# Nanobody mutations against a gammaproteobacterial helix-turn-helix protein

The target is a helix-turn-helix domain-containing protein from Gammaproteobacteria, possibly just one domain of it: MNVRESSLIAYDTLKTADLGRQEKQVLAGVALLIRTGQHTDGWVSRRQIAQLTGLETSTVAARTNSLIAAHRLVESEELTPCPVTGRNVHKVGLPASGGRAAA

The starting nanobody, numbered sequentially along its chain, is: QVQLVESGGGLVQAGGSLRLSCAASGLTSDIYAIGWFRQAPGKEREFVAAINFGGNTLYADSVKGRFTISRDNSKNTQYLQMNSLKPEDTAVYYCAAFRIGGGWANEDDDYWGQGTQVTVSS

Predicted starting complex, target first:
Amino acid sequence: MNVRESSLIAYDTLKTADLGRQEKQVLAGVALLIRTGQHTDGWVSRRQIAQLTGLETSTVAARTNSLIAAHRLVESEELTPCPVTGRNVHKVGLPASGGRAAA
Amino acid sequence: QVQLVESGGGLVQAGGSLRLSCAASGLTSDIYAIGWFRQAPGKEREFVAAINFGGNTLYADSVKGRFTISRDNSKNTQYLQMNSLKPEDTAVYYCAAFRIGGGWANEDDDYWGQGTQVTVSS
Repeated sequence: MNVRESSLIAYDTLKTADLGRQEKQVLAGVALLIRTGQHTDGWVSRRQIAQLTGLETSTVAARTNSLIAAHRLVESEELTPCPVTGRNVHKVGLPASGGRAAA
Repeated sequence: QVQLVESGGGLVQAGGSLRLSCAASGLTSDIYAIGWFRQAPGKEREFVAAINFGGNTLYADSVKGRFTISRDNSKNTQYLQMNSLKPEDTAVYYCAAFRIGGGWANEDDDYWGQGTQVTVSS
């Protein structure tokens, strides 16, 4: 990932015009969790997103899957404990910072 | 354009309370939340609390149950009510506006106030 790709993907405000309302809420929620240190190495749980956005967990699951398919979010390969539930889950992150070290 | 002005800081004894205010002007549609960070001398800046425009809140573990963030939509002002203050809460408190900006994807895209000092004496 280079700096240009990071600018275009991770905080992608130039591309949010194509996103639905709930997709924007989820993406902003992920960004906020990361910016506030409420993450592990750039990974956050869907439950954290639901708590932050006020969206139902099923809605967050659907919107994160859409954003992953659109390459706006990435999903972790590993299962790690969700800080809200304690259950091991696949987490999500931003493409520029989702589990990758910053340069 | 975007301006954030903190107020309400001061000296308070442990166990006391303060309410910080952050008056915002010039907010743009790409701002998705407003919040507080703090920085004590010799330490890195740390997150305290944030509120999105839907009213949902996020708190650092160290302040949960003691601090409450709220927002007055009519005044473009957000408040941090700090109760049960401890000496370790001593810091400069910064208001920040979080944006999905049109530029770099890092904290340099956020807007920051000048900070207000909170000192908690034992």

All structures and binding outcomes here come from prediction, and none has been measured.

## CDR2, CDR3 and the target's helices

The first candidate, p.Asn52Leu in CDR2, is a better predicted binder than the starting design. The original asparagine hydrogen-bonds to the backbone of the target's Leu52 (the shared number is a coincidence). Leucine gives up that bond and lies against target Ala28, Leu32 and Leu52. The nanobody resettles, bringing its Ala50 against target Leu32 and its Asn56 against target Thr53. Covering this nonpolar patch is probably worth more than the hydrogen bond. The mutation stays, making this the best design so far.

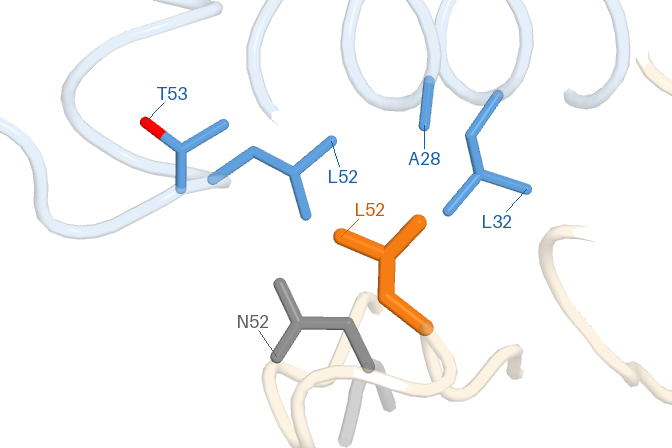
The p.Asn52Leu site, with the old side chain in gray, the new one in orange and target Ala28, Leu32, Leu52 and Thr53 in blue. In every panel, a dashed line is a polar contact in that particular model; some don't hold up in repeat predictions, and the text doesn't count them.

In CDR3, p.Phe98Gln is predicted to diminish binding sharply. Phenylalanine rests on target Leu32 and Arg35, and with glutamine there is no reliable model of the complex. A flexible polar amide is probably a poor substitute for a flat hydrophobic ring here, so Phe98 stays.

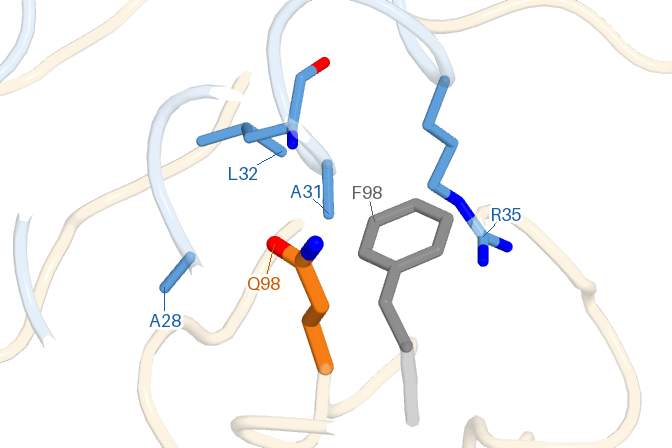
The p.Phe98Gln site with target Ala28, Ala31, Leu32 and Arg35.

Next door, p.Arg99His is predicted to be tolerated, with no real gain or loss. Neither side chain keeps in contact with the target, which may explain the indifference. The nanobody moves and its Trp104 meets target Ala96, but the mutation is not carried forward.

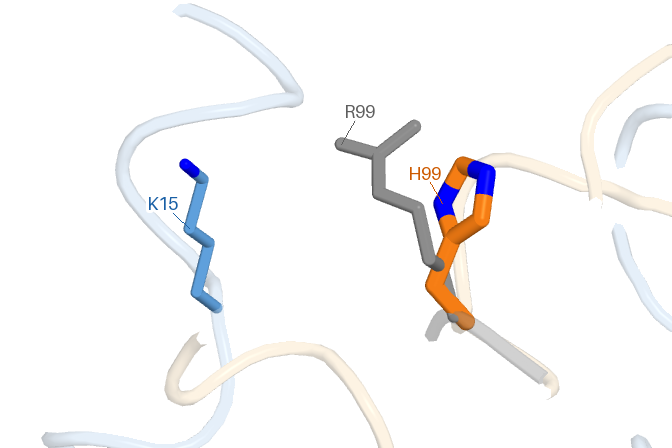
The p.Arg99His site with target Lys15.

Back in CDR2, p.Leu58Ile is computed to be unfavorable. Leucine touches target Leu32 and Thr36. Isoleucine keeps Leu32 but trades Thr36 for Gln38 and Leu52, while the nanobody's Asn56 gains a hydrogen bond to the backbone of target Leu52. The two side chains are isomers, so shape is the likely issue: branching close to the backbone may fit less well. Leucine is retained.

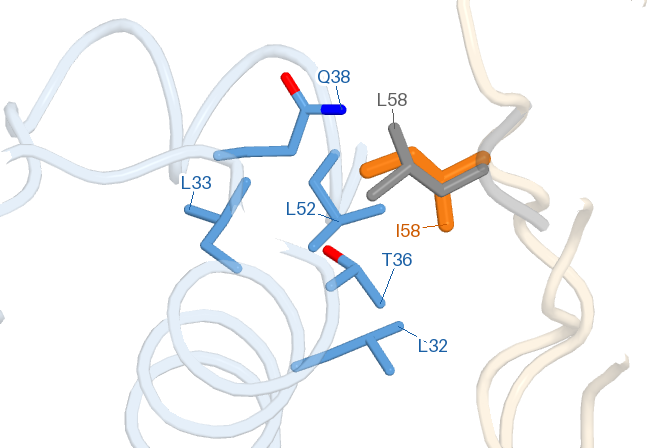
The p.Leu58Ile site with target Leu32, Leu33, Thr36, Gln38 and Leu52.

The CDR3 mutation p.Ala105Trp leaves predicted binding essentially unchanged. Alanine only grazes target Ile34, Arg35 and Leu94. Tryptophan, despite its bulk, merely brushes Leu94 in a rearranged complex. The large ring seems to find no pocket to fill, and it is not adopted.

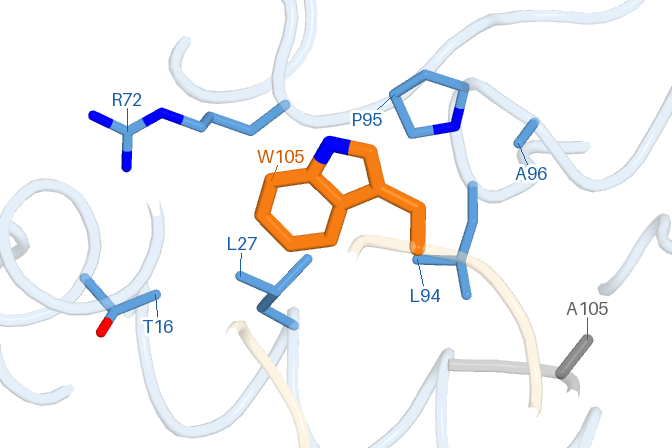
The p.Ala105Trp site, with the old binder laid onto the new pose, beside target Thr16, Leu27, Arg72, Leu94, Pro95 and Ala96.

With p.Ala50Ile in CDR2, the candidate is a poorer predicted binder. Both residues touch target Leu32, but the surroundings change. The nanobody's Tyr32 loses target Ala31, its Leu52 loses Ala28, and its Asn56 swaps packing against target Leu52 for a hydrogen bond to that residue's backbone. Its Ile100 picks up target Lys24. Isoleucine's shape may nudge its neighbors out of place, so alanine remains.

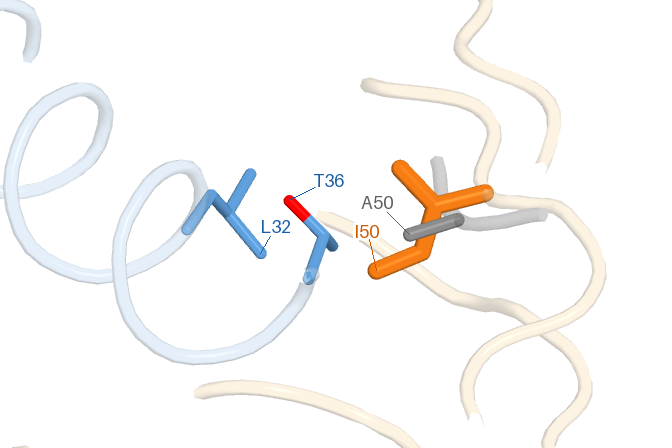
The p.Ala50Ile site with target Leu32 and Thr36.

## The CDR loops around target Leu32 and Arg35

Spanning all three CDRs, p.Ser29Asp + p.Asn56Leu + p.Trp104Phe + p.Asp110Tyr is predicted to be very damaging. Beforehand, Ser29 has no lasting contact, Asn56 lies against target Leu52 and Thr53, Trp104 skims target Leu94 and Pro95, and Asp110 forms a salt bridge with target Arg35. The candidate cannot be placed on the target with confidence and is dropped. Losing the salt bridge is a plausible cause, but no single mutation can be blamed.

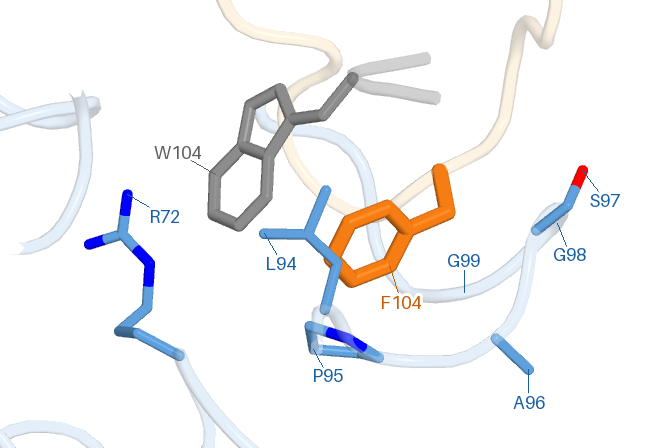
The p.Trp104Phe site, with the variant laid onto the earlier design's pose, beside target Arg72, Leu94, Pro95, Ala96, Ser97, Gly98 and Gly99.

Returning to CDR3, p.Phe98His is computed to be unfavorable. Histidine keeps phenylalanine's contact with target Arg35 but loses Leu32. It does less harm than glutamine, which suggests that a flat ring does part of the job and a hydrophobic surface does the rest. Phenylalanine offers both and is kept.

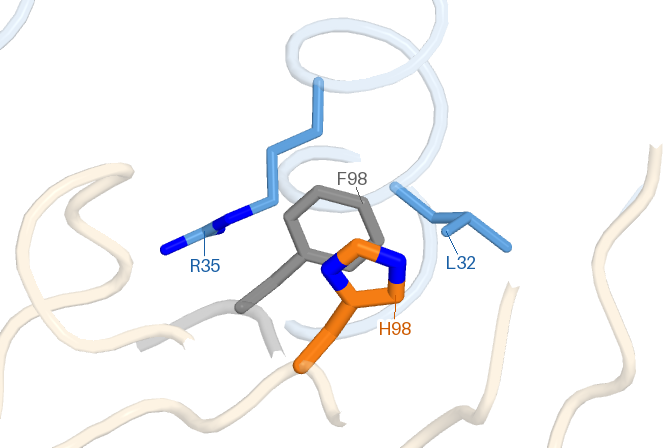
The p.Phe98His site with target Leu32 and Arg35.

The combination p.Ser29Tyr + p.Ala50Tyr + p.Asn56Asp + p.Gly103Ser is a far poorer predicted binder. Ser29 in CDR1 and Gly103 in CDR3 have no steady partners to lose. In CDR2, however, tyrosine replaces an alanine touching target Leu32, and a charge replaces the amide beside target Leu52 and Thr53. No trustworthy complex emerges, so the effects cannot be separated, and the set is discarded.

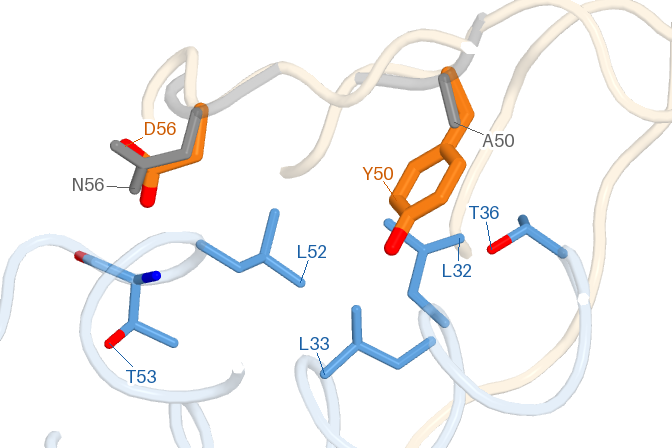
The p.Asn56Asp and p.Ala50Tyr sites, with the variant laid onto the earlier design's pose, beside target Leu32, Leu33, Thr36, Leu52 and Thr53.

On its own, p.Ala50Phe is predicted to be tolerated, performing about as well as the best design so far. The nanobody adjusts its position, and the ring touches target Leu32 just as alanine does. Size alone therefore cannot explain the isoleucine result, and branching near the backbone is a likelier reason. With nothing gained, Ala50 stays.

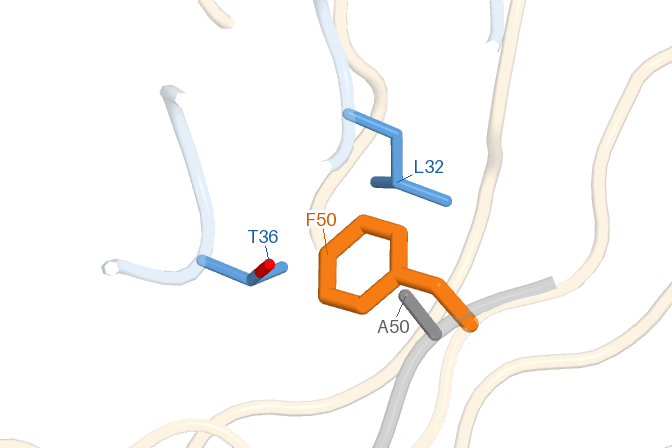
The p.Ala50Phe site with target Leu32 and Thr36.

## Tyr32 in CDR1 and Asn56 in CDR2

The mutation p.Tyr32Val is predicted to diminish binding greatly. The nanobody's tyrosine spreads over target Ala28, Ala31 and Leu32, whereas valine reaches only Ala28. As the complex shifts, the nanobody's Leu52 loses target Ala28 and its Asn56 loses Thr53, although its Leu58 gains target Leu52. Valine looks too small to cover this helix face and is not kept.

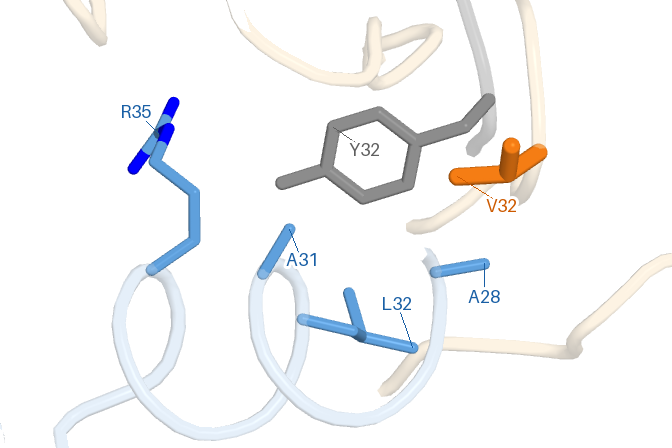
The p.Tyr32Val site with target Ala28, Ala31, Leu32 and Arg35.

At the same position, p.Tyr32Met is also computed to be strongly unfavorable. Methionine is longer, yet it too touches only target Ala28. CDR2 again loosens: the nanobody's Leu52 leaves Ala28, and its Asn56 leaves target Leu52 and Thr53. Hydrophobicity and length appear insufficient, and the broad, rigid ring may help seat the neighboring loop. Tyrosine stays.

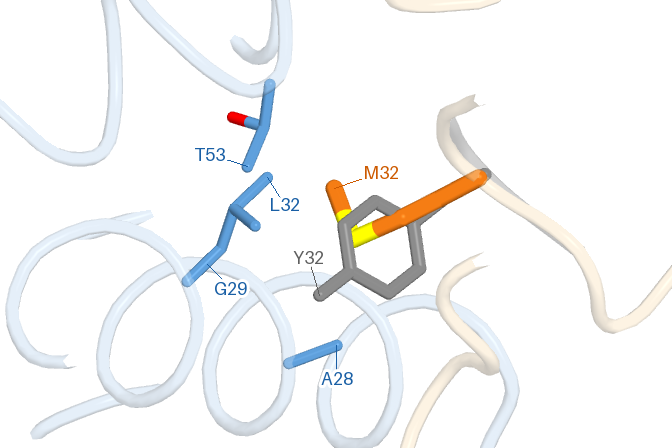
The p.Tyr32Met site, with the old binder laid onto the new pose, beside target Ala28, Gly29, Leu32 and Thr53.

Tested alone, p.Asn56Asp is a much poorer predicted binder. Asparagine sits against target Leu52 and Thr53, but aspartate ends up in a salt bridge with target Arg21. In that altered arrangement, the nanobody's Tyr32 and Leu58 both lose target Leu32. A new ion pair seems a poor trade for hydrophobic packing, and Asn56 is retained. This mutation may also have contributed to the earlier result for the set containing it.

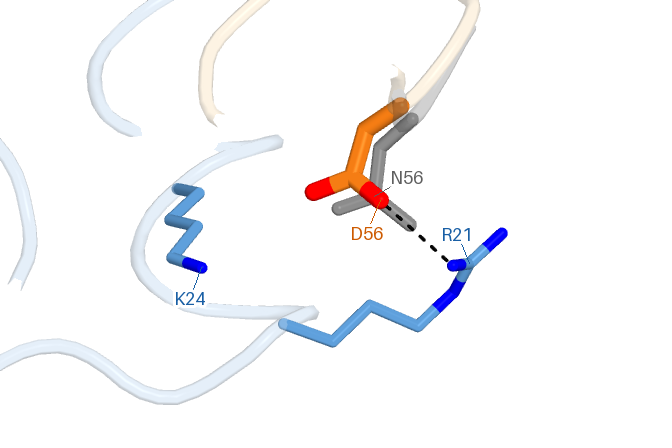
The p.Asn56Asp site, with the old binder laid onto the new pose, beside target Arg21 and Lys24.

## CDR3 and the CDR1 edge

Within CDR3, p.Arg99Asp + p.Ile100Leu + p.Trp104Tyr + p.Glu107Asp is predicted to boost binding. Position 99 still has no steady contact, and position 107 still only brushes target Arg35. Leu100 lies on target Ala28 and Ala31, where isoleucine touched Leu27. In place of tryptophan's light contact with target Leu94 and Pro95, Tyr104 rests against Ser97, hydrogen-bonds to Tyr11 and makes a backbone hydrogen bond with Arg35.

CDR1 moves too. Its Asp30 forms a salt bridge with target Lys24 and its Ile31 meets Lys24 and Ala28, while its Tyr32 lets go of Ala31 and Leu32. The new contacts at 100 and 104 are tempting explanations, but none of the mutations is isolated. All four carry forward into the best design so far.

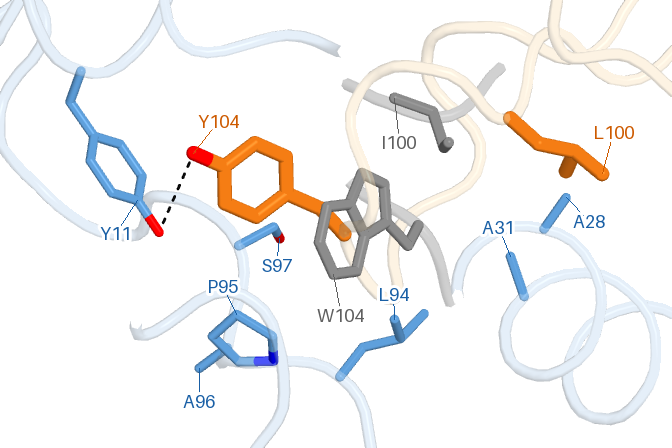
The p.Trp104Tyr and p.Ile100Leu sites with target Tyr11, Ala28, Ala31, Leu94, Pro95, Ala96 and Ser97.

On this new background, p.Leu100Met is computed to be unfavorable. Methionine keeps leucine's contacts with target Ala28 and Ala31 and adds Leu32, so the contacts do not explain the decline. Holding a more flexible side chain still may carry a cost. Leucine stays.

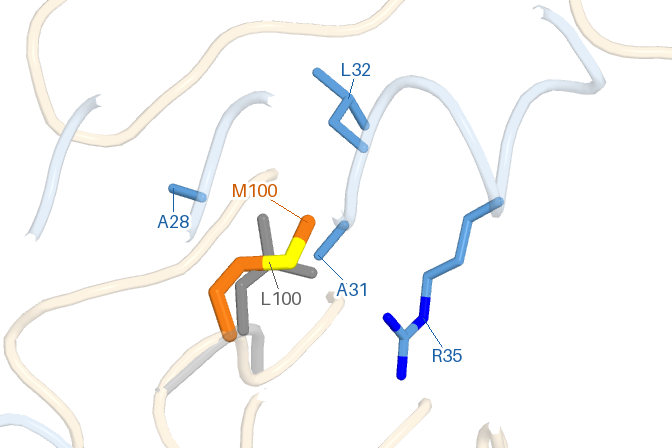
The p.Leu100Met site with target Ala28, Ala31, Leu32 and Arg35.

Further along CDR3, p.Asp110Glu is predicted to be highly damaging. Glutamate preserves the salt bridge with target Arg35 but loses aspartate's close packing against it. The nanobody shifts: its Ile31 and Phe53 leave target Ala28, and its Asn56 loses a hydrogen bond to the backbone of target Leu52. The extra methylene may force the rest of the interface to move to keep the charges paired. Aspartate is kept.

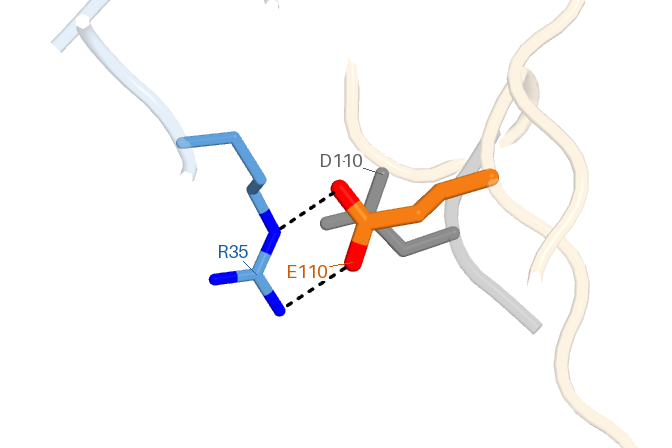
The p.Asp110Glu site with target Arg35.

In CDR1, p.Asp30Ser is predicted to be advantageous. It removes the salt bridge with target Lys24, and serine only skims target Leu14. The nanobody's Ile31 and Phe53 also leave Lys24, and Ile31 leaves Ala28. In exchange, its Tyr32 settles back across target Ala28, Ala31 and Leu32. The salt bridge may have been holding CDR1 away from a better fit. The serine is kept.

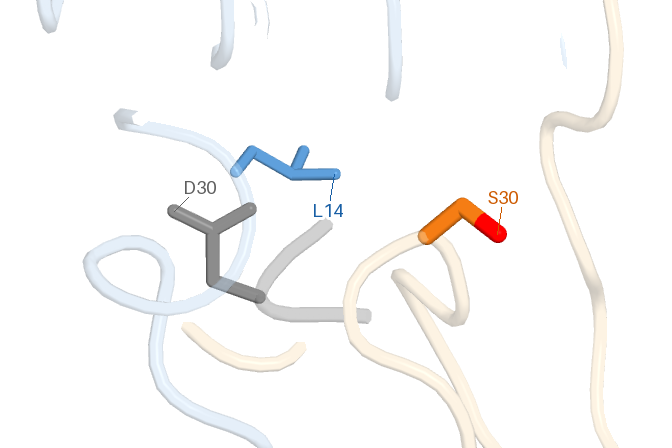
The p.Asp30Ser site, with the old binder laid onto the new pose, beside target Leu14.

## The interface as a whole

The best design overall carries p.Asp30Ser + p.Asn52Leu + p.Arg99Asp + p.Ile100Leu + p.Trp104Tyr + p.Glu107Asp. It is a far better predicted binder than the starting nanobody, and its interface is modelled with confidence.

Its sequence is: QVQLVESGGGLVQAGGSLRLSCAASGLTSSIYAIGWFRQAPGKEREFVAAILFGGNTLYADSVKGRFTISRDNSKNTQYLQMNSLKPEDTAVYYCAAFDLGGGYANDDDDYWGQGTQVTVSS

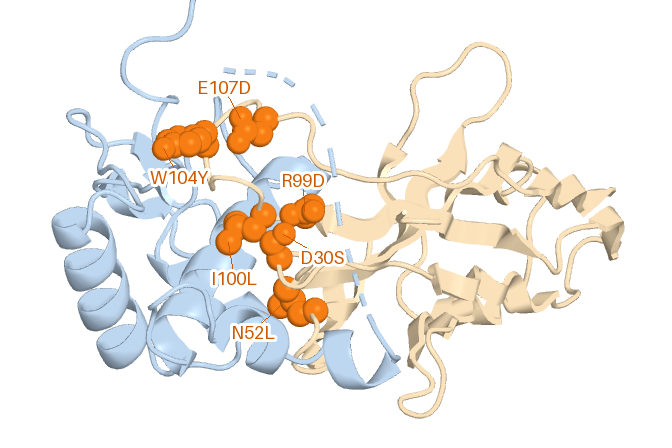
The final complex, with the target in pale blue, the nanobody in pale orange and the side chains that differ from the start as orange spheres.

The predictions favor hydrophobic cover for the target's helical face around Ala28, Ala31, Leu32 and Thr36. On the nanobody, that means aromatic rings at Tyr32 and Phe98 and leucines at 52 and 58, with Ala33 and Ala50 against target Leu32 and framework Phe47 against Thr36. Leu100, which ends up on target Leu27, is preferred to methionine.

Among the polar contacts, the models favor the short acidic side chain of Asp110 for target Arg35 and the neutral Asn56 beside target Thr53. The nanobody's Asp107 adds a backbone hydrogen bond with Arg35, while its Tyr104 and Ala105 lie along the target's Leu94–Ser97 loop, Ala105 bonding to Pro95 backbone to backbone. The individual value of Tyr104 and Asp107 is untested.

The predictions argue against valine or methionine at nanobody position 32, polar residues at 98, isoleucine at 50 or 58, and a longer acid at 110. Extra bulk at 50 or 105 brings no computed gain. Acids at 30 or 56 are also disfavored: their salt bridges to target Lys24 and Arg21 come with poorer coverage of target Leu32, the residue around which this interface is built.